# Reviewing a minibinder for a DUF658 domain-containing protein

The binder covers three neighbouring surfaces of a DUF658 domain-containing protein: a largely hydrophobic helical face, a basic loop, and a patch where polar side chains surround a tryptophan.

Target sequence: MSVDKKATMKRIIELTHSENWQEDKEIVAEVQKLGKSMWAEKTKRRTPRKIAIWHGDRILVTGTAEQLSEITGLSKNIIWDRARSLWIDSKGRQFRYVEEK

Starting binder, a helical design of 87 residues: SSELEGFVYFVIEFLEERIEELEKEREDPKVISILRNAAEYLNENPPESEEAREYVEKALEALEEYKNKPIYRPIYYILKQLYKELQ

Every structure and binding effect here is a computed estimate, not a measurement. Each variant is made from the best design so far, the incumbent, and its mutations carry forward only if it becomes the new incumbent. Residues are the binder's unless marked as the target's.

## Asparagine 37 to isoleucine, glutamate 40 to glutamine, glutamate 44 to methionine

All three original residues touch target Trp80 from helix 2. Asn37 also hydrogen-bonds to target Asp81 and Arg84, and Glu40 pairs with target Arg49 and Arg84. The variant is predicted to bind far more weakly than the incumbent. It cannot be placed reliably, perhaps because this polar network is dismantled.

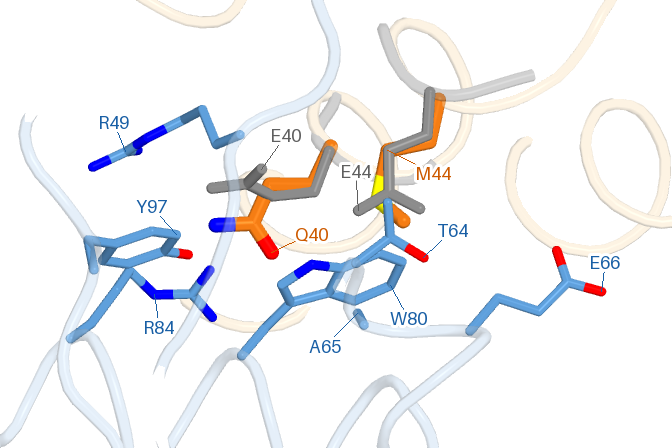
Methionine 44 and glutamine 40, overlaid on the incumbent's pose near target Arg49, Trp80 and Arg84, with old side chains gray, new ones orange and target residues blue. The close-ups each come from a single predicted structure, whose polar contacts are dashed; the text follows the consensus of the predictions, so the two can differ.

## Glutamate 3 to methionine

Glu3, early in helix 1, rests against target Trp39. Given methionine, the model would expect essentially unaltered binding. Met3 keeps that contact and adds target Ala40, apparently to little benefit.

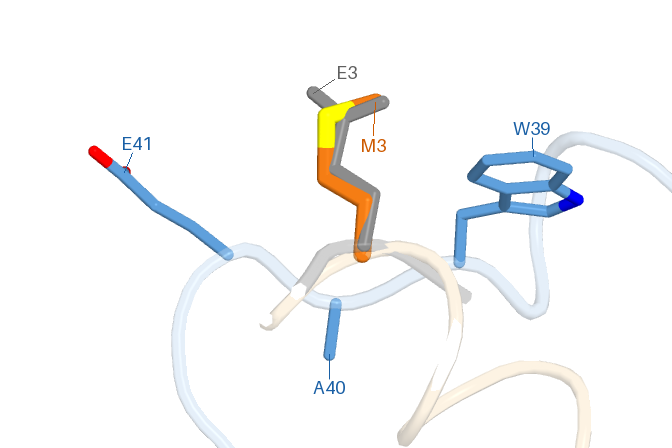
Glutamate 3 to methionine, beside target Trp39 and Ala40.

## Glutamates 5, 40 and 44 to aspartate

Glu5 pairs with target Arg45, while Glu40 and Glu44 flank target Trp80. With all three shortened, the binder is expected to bind much as before. Asp5 loses its salt bridge, but Asp40 keeps both of its own, and new hydrogen bonds from Tyr9 to the target loop may compensate.

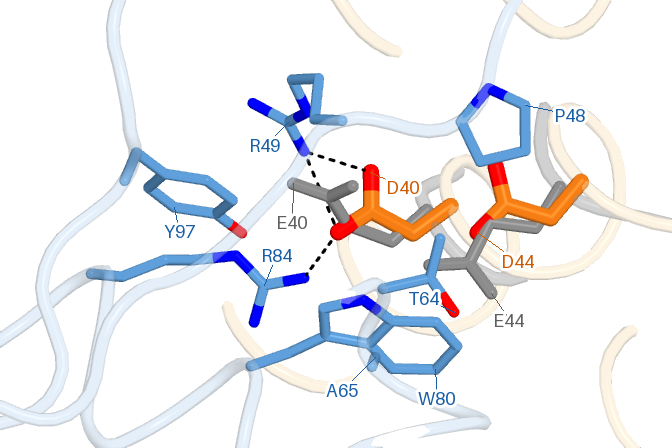
Glutamates 40 and 44 to aspartate, near target Pro48, Arg49, Trp80 and Arg84.

## Isoleucine 12 to valine, glutamate 85 to arginine

Ile12 in helix 1 grazes target Arg46, and Glu85 in helix 4 lies against target Trp39. The mutations are predicted to spare affinity. Both contacts persist, suggesting that charge matters little at position 85.

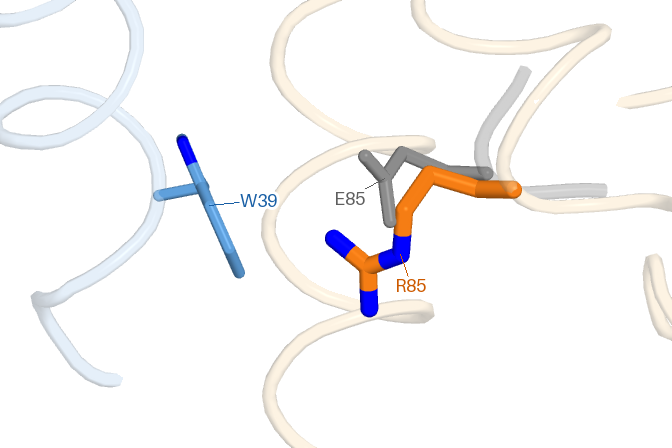
Glutamate 85 to arginine, beside target Trp39.

## Glutamate 16 to glutamine, isoleucine 78 to valine

Glu16 in helix 1 forms a salt bridge with target Arg46, and Ile78 in helix 4 meets target Ile12. This variant is predicted to show weaker binding than the incumbent. Its placement is uncertain; either the lost charge or the smaller hydrophobic side chain could be responsible.

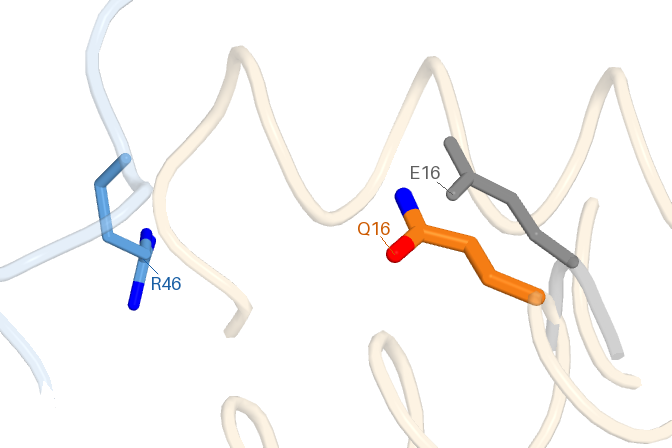
Glutamate 16 to glutamine, with target Arg46.

## Glycine 6 to asparagine

Gly6 in helix 1 only skims target Met38, Glu41 and Thr43. Given asparagine, the model would expect improved binding, making this the new incumbent. Asn6 hydrogen-bonds to the target backbone at Trp39 and Thr43. Its amide probably anchors the stretch where the target's helix becomes a loop, which glycine has no side chain to reach.

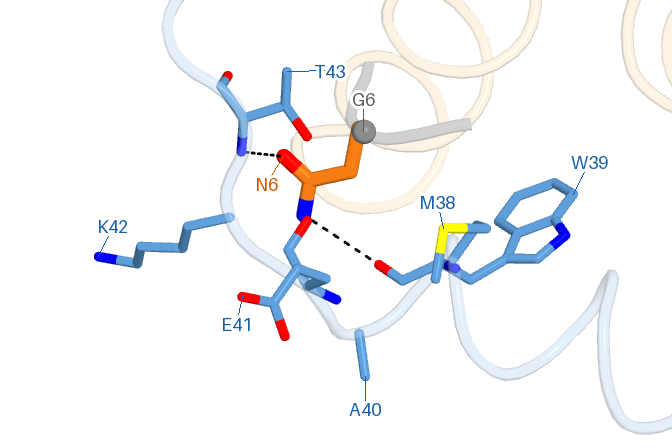
Glycine 6 to asparagine, along target Met38 through Thr43.

## Leucine 4 to phenylalanine, phenylalanine 10 to methionine, proline 70 to leucine

In helix 1, Leu4 contacts target Trp39 and Phe10 sits against target Met9 and Met38. Pro70 in helix 4 brushes target His17. Together the mutations severely compromise predicted affinity. No dependable arrangement emerges, so losing the Phe10 ring is only one possible cause.

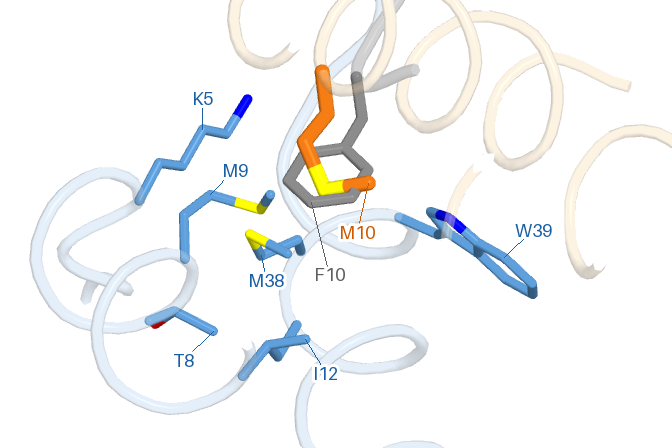
Phenylalanine 10 to methionine, with target Met9, Met38 and Trp39.

## Arginine 36 to glycine, tyrosine 77 to tryptophan

Arg36 in helix 2 lies against the like-charged target Arg84, and Tyr77 in helix 4 touches target Trp21 and Val31. With both mutations, the binder is predicted to bind more avidly, and it becomes the incumbent. Trp77 additionally reaches target Ile12, Gln32 and Gly35, while Gly36 scarcely meets target Arg84. Broader packing, relief of repulsion or both could explain the gain.

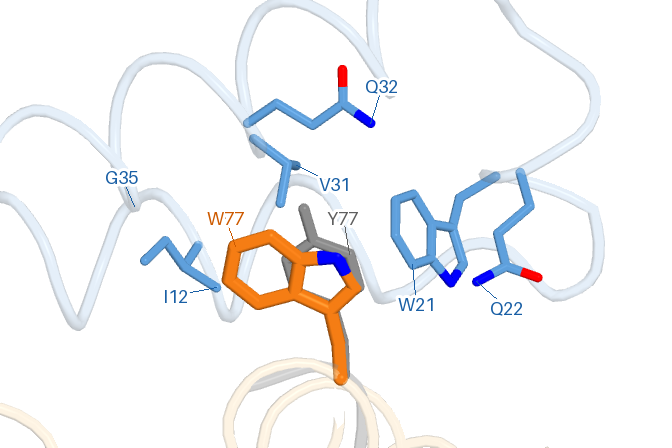
Tyrosine 77 to tryptophan, among target Ile12, Trp21 and Val31.

## Proline 70 to leucine, arginine 73 to tyrosine

Pro70 makes little contact, whereas Arg73, also in helix 4, hydrogen-bonds to the backbone of target His17. The variant is expected to bind more weakly than the incumbent. Both new side chains settle around target Ser18, but the hydrogen bond disappears, and packing may not make up for it.

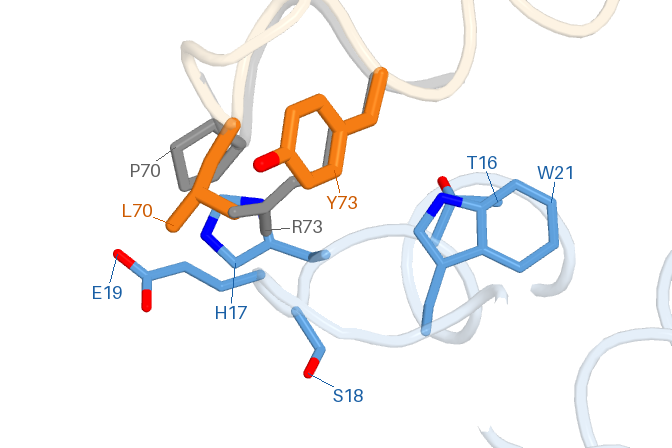
Arginine 73 to tyrosine and proline 70 to leucine, near target His17, Ser18 and Trp21.

## Phenylalanine 7 to histidine

Phe7 in helix 1 leans on target Trp39. Given histidine, the model would expect about the same binding. The smaller, more polar ring keeps this contact, which seems sufficient.

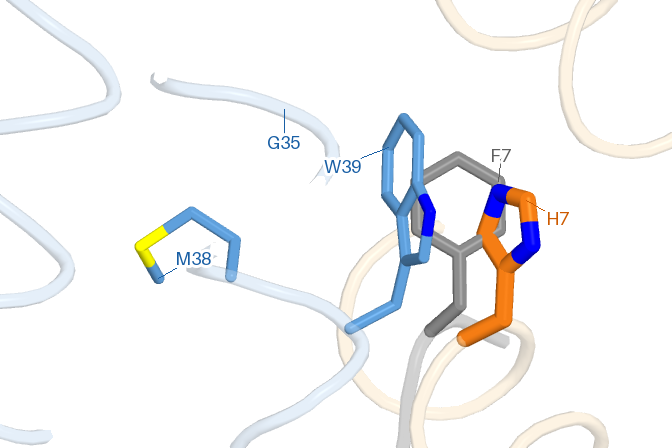
Phenylalanine 7 to histidine, beside target Met38 and Trp39.

## Glutamate 16 to aspartate

Glu16 still pairs with target Arg46. With aspartate, the binder is predicted to bind more avidly, and this variant takes over as incumbent. Asp16 preserves the salt bridge, and Glu40 now also pairs with target Arg46. The shorter acid may hold that arginine where both carboxylates can reach it.

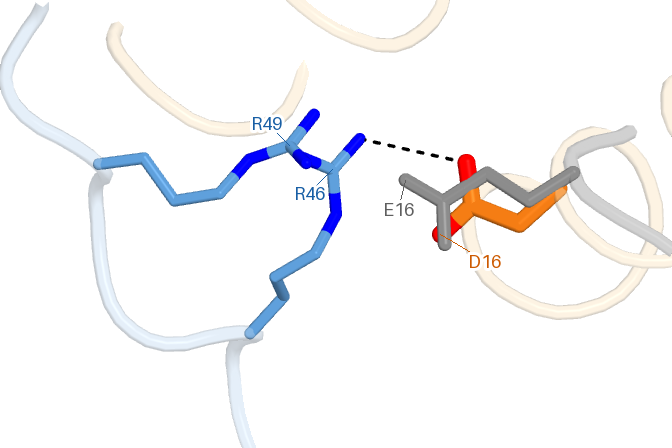
Glutamate 16 to aspartate, with target Arg46 and Arg49.

## Isoleucine 12 to valine, glutamates 13 and 44 to aspartate

Ile12 and Glu44 now only graze the target's basic loop, and Glu13 in helix 1 touches target Met1. The mutations boost predicted affinity and all three enter the incumbent. Asp44 rests on target Pro48, while Val12 and Asp13 keep their predecessors' partners. These small shifts do not explain the gain.

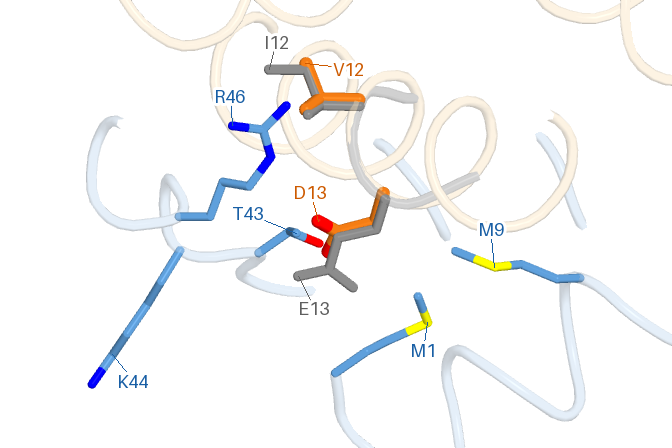
Glutamate 13 to aspartate and isoleucine 12 to valine, near target Met1 and Arg46.

## Phenylalanine 7 to valine

Phe7 now contacts target Met38 and Trp39. The valine variant is expected to bind on par with the incumbent. Val7 reaches both residues, so an aromatic ring appears unnecessary here.

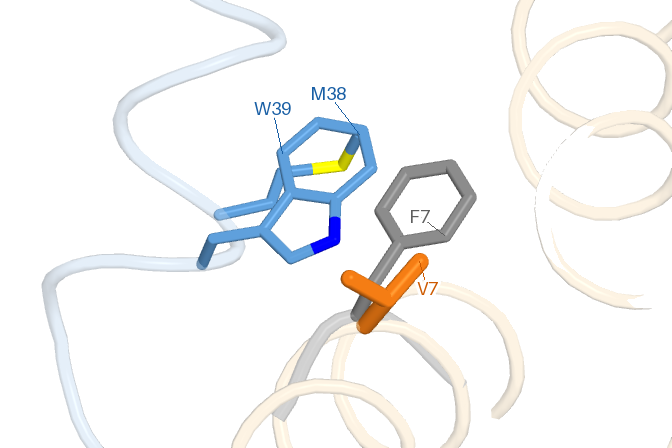
Phenylalanine 7 to valine, beside target Met38 and Trp39.

## Aspartate 13 to methionine

Asp13 touches target Met1. Given methionine, the model would expect little change in binding. Met13 lies against target Lys5 and Met9 instead, suggesting that this position does not require an acid.

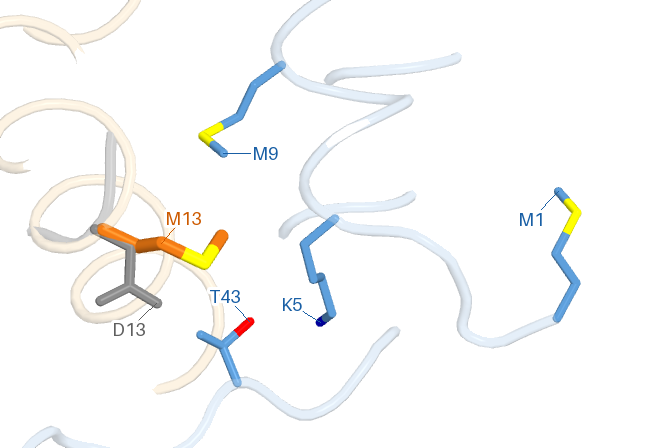
Aspartate 13 to methionine, with target Met1, Lys5 and Met9.

## Phenylalanine 10 to asparagine, asparagine 37 to tyrosine, tyrosine 55 to glutamine

Phe10 nestles among target Lys5, Thr8, Met9 and Met38. Asn37 bonds to target Asp81 and Arg84, and Tyr55 in helix 3 engages target Asn77 and Trp80. With all three replaced, the binder is predicted to bind far less avidly. Asn10 gains several hydrogen bonds, Tyr37 bonds to target Asn77 instead, and Gln55 finds no lasting partner. The new polar contacts probably cannot repay the lost aromatic packing and Asn37 bonds.

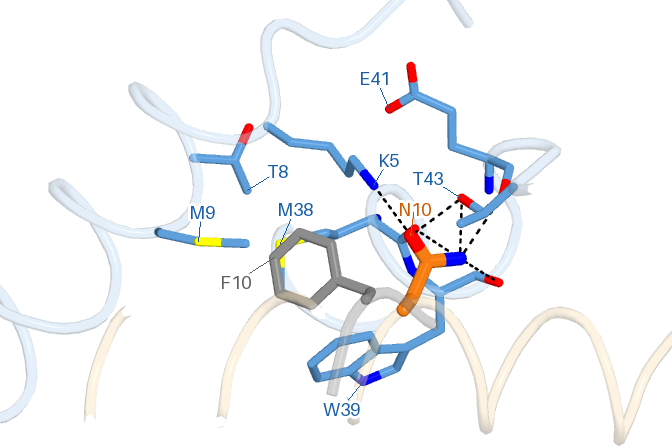
Phenylalanine 10 to asparagine, among target Lys5, Met38 and Thr43.

## Glutamate 40 to aspartate, arginine 73 to glutamine

Glu40 pairs with target Arg46 and Arg49, and Arg73 bonds to the backbone of target His17. The mutations compromise modelled affinity. Asp40 still makes two salt bridges, while Gln73 bonds to target Trp21 instead. Since an earlier combination tolerates Asp40, losing Arg73 is the likelier cause.

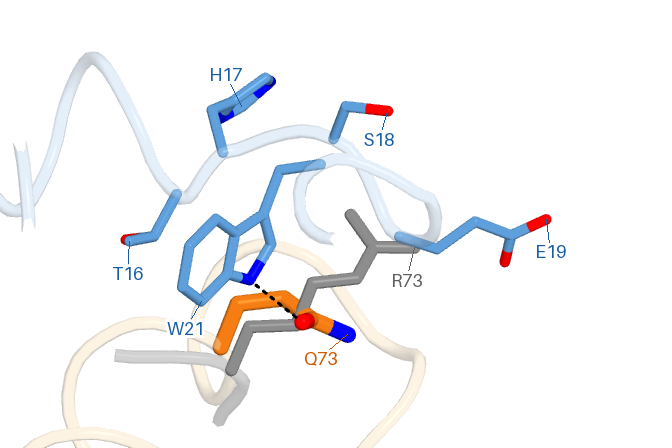
Arginine 73 to glutamine, near target His17 and Trp21.

## Asparagine 43 to aspartate

Asn43 in helix 2 hydrogen-bonds to the backbone of target Arg46. The aspartate variant is predicted to show weaker binding than the incumbent. Asp43 gains a salt bridge with that arginine but loses the bond to its backbone, and Tyr55 leaves target Trp80. An amide, which can donate hydrogen bonds, may suit this spot better than another charge.

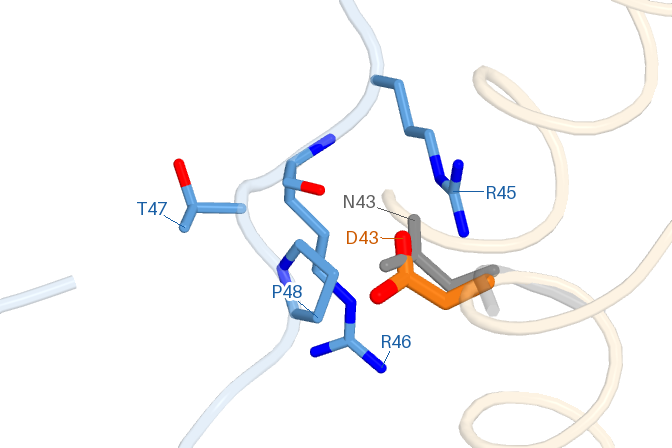
Asparagine 43 to aspartate, along target Arg45 through Pro48.

## Phenylalanine 10 to tyrosine, asparagine 37 to aspartate, glutamate 40 to glutamine

Phe10 sits on the target's helical face, while Asn37 and Glu40 make polar contacts around target Trp80. Given these mutations, the model would expect greatly diminished binding. Tyr10 retains the ring's contacts. Asp37 pairs with target Arg84 but no longer bonds to target Asp81, which may repel it, and Gln40 cannot form salt bridges. The helix 2 mutations look more suspect, though neither is isolated.

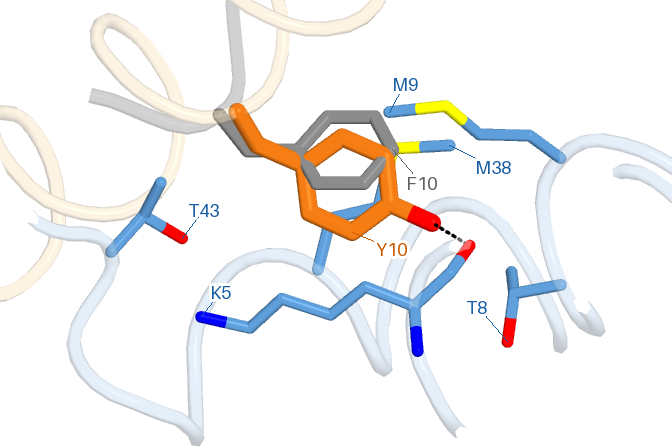
Phenylalanine 10 to tyrosine, among target Lys5, Thr8, Met9 and Met38.

## The resulting design

The overall best design carries glycine 6 to asparagine, isoleucine 12 to valine, arginine 36 to glycine, tyrosine 77 to tryptophan, and glutamates 13, 16 and 44 to aspartate. It is predicted to bind far better than the starting binder, with a confidently modelled interface.

Final sequence: SSELENFVYFVVDFLDERIEELEKEREDPKVISILGNAAEYLNDNPPESEEAREYVEKALEALEEYKNKPIYRPIYWILKQLYKELQ

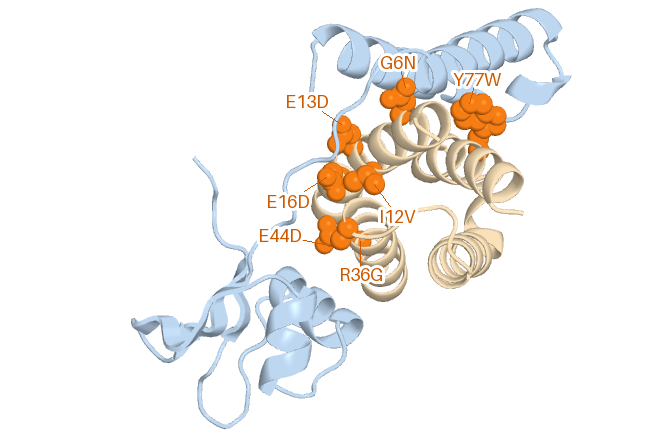
The final complex, with the target pale blue, the binder pale orange and the mutated side chains as orange spheres.

## What this target wants

On the target's helical face, the predictions favor large aromatics, Phe10 and Trp77, with Arg73 bonding to the nearby target backbone. Around target Trp80, they favor Asn37, Tyr55, an acid at position 40 and no arginine at position 36. All these preferences are inferred from combined mutations.

Single mutations give firmer guidance along the basic loop, where the predictions favor the backbone-binding amides of Asn6 and Asn43 and the short acid Asp16 facing target Arg46. Positions 3, 7, 13 and 85 appear tolerant. The predictions discourage an aspartate at position 43, neutralizing positions 16 or 40, and trading aromatic packing or the hydrogen bonds of Asn37 and Arg73 for new contacts.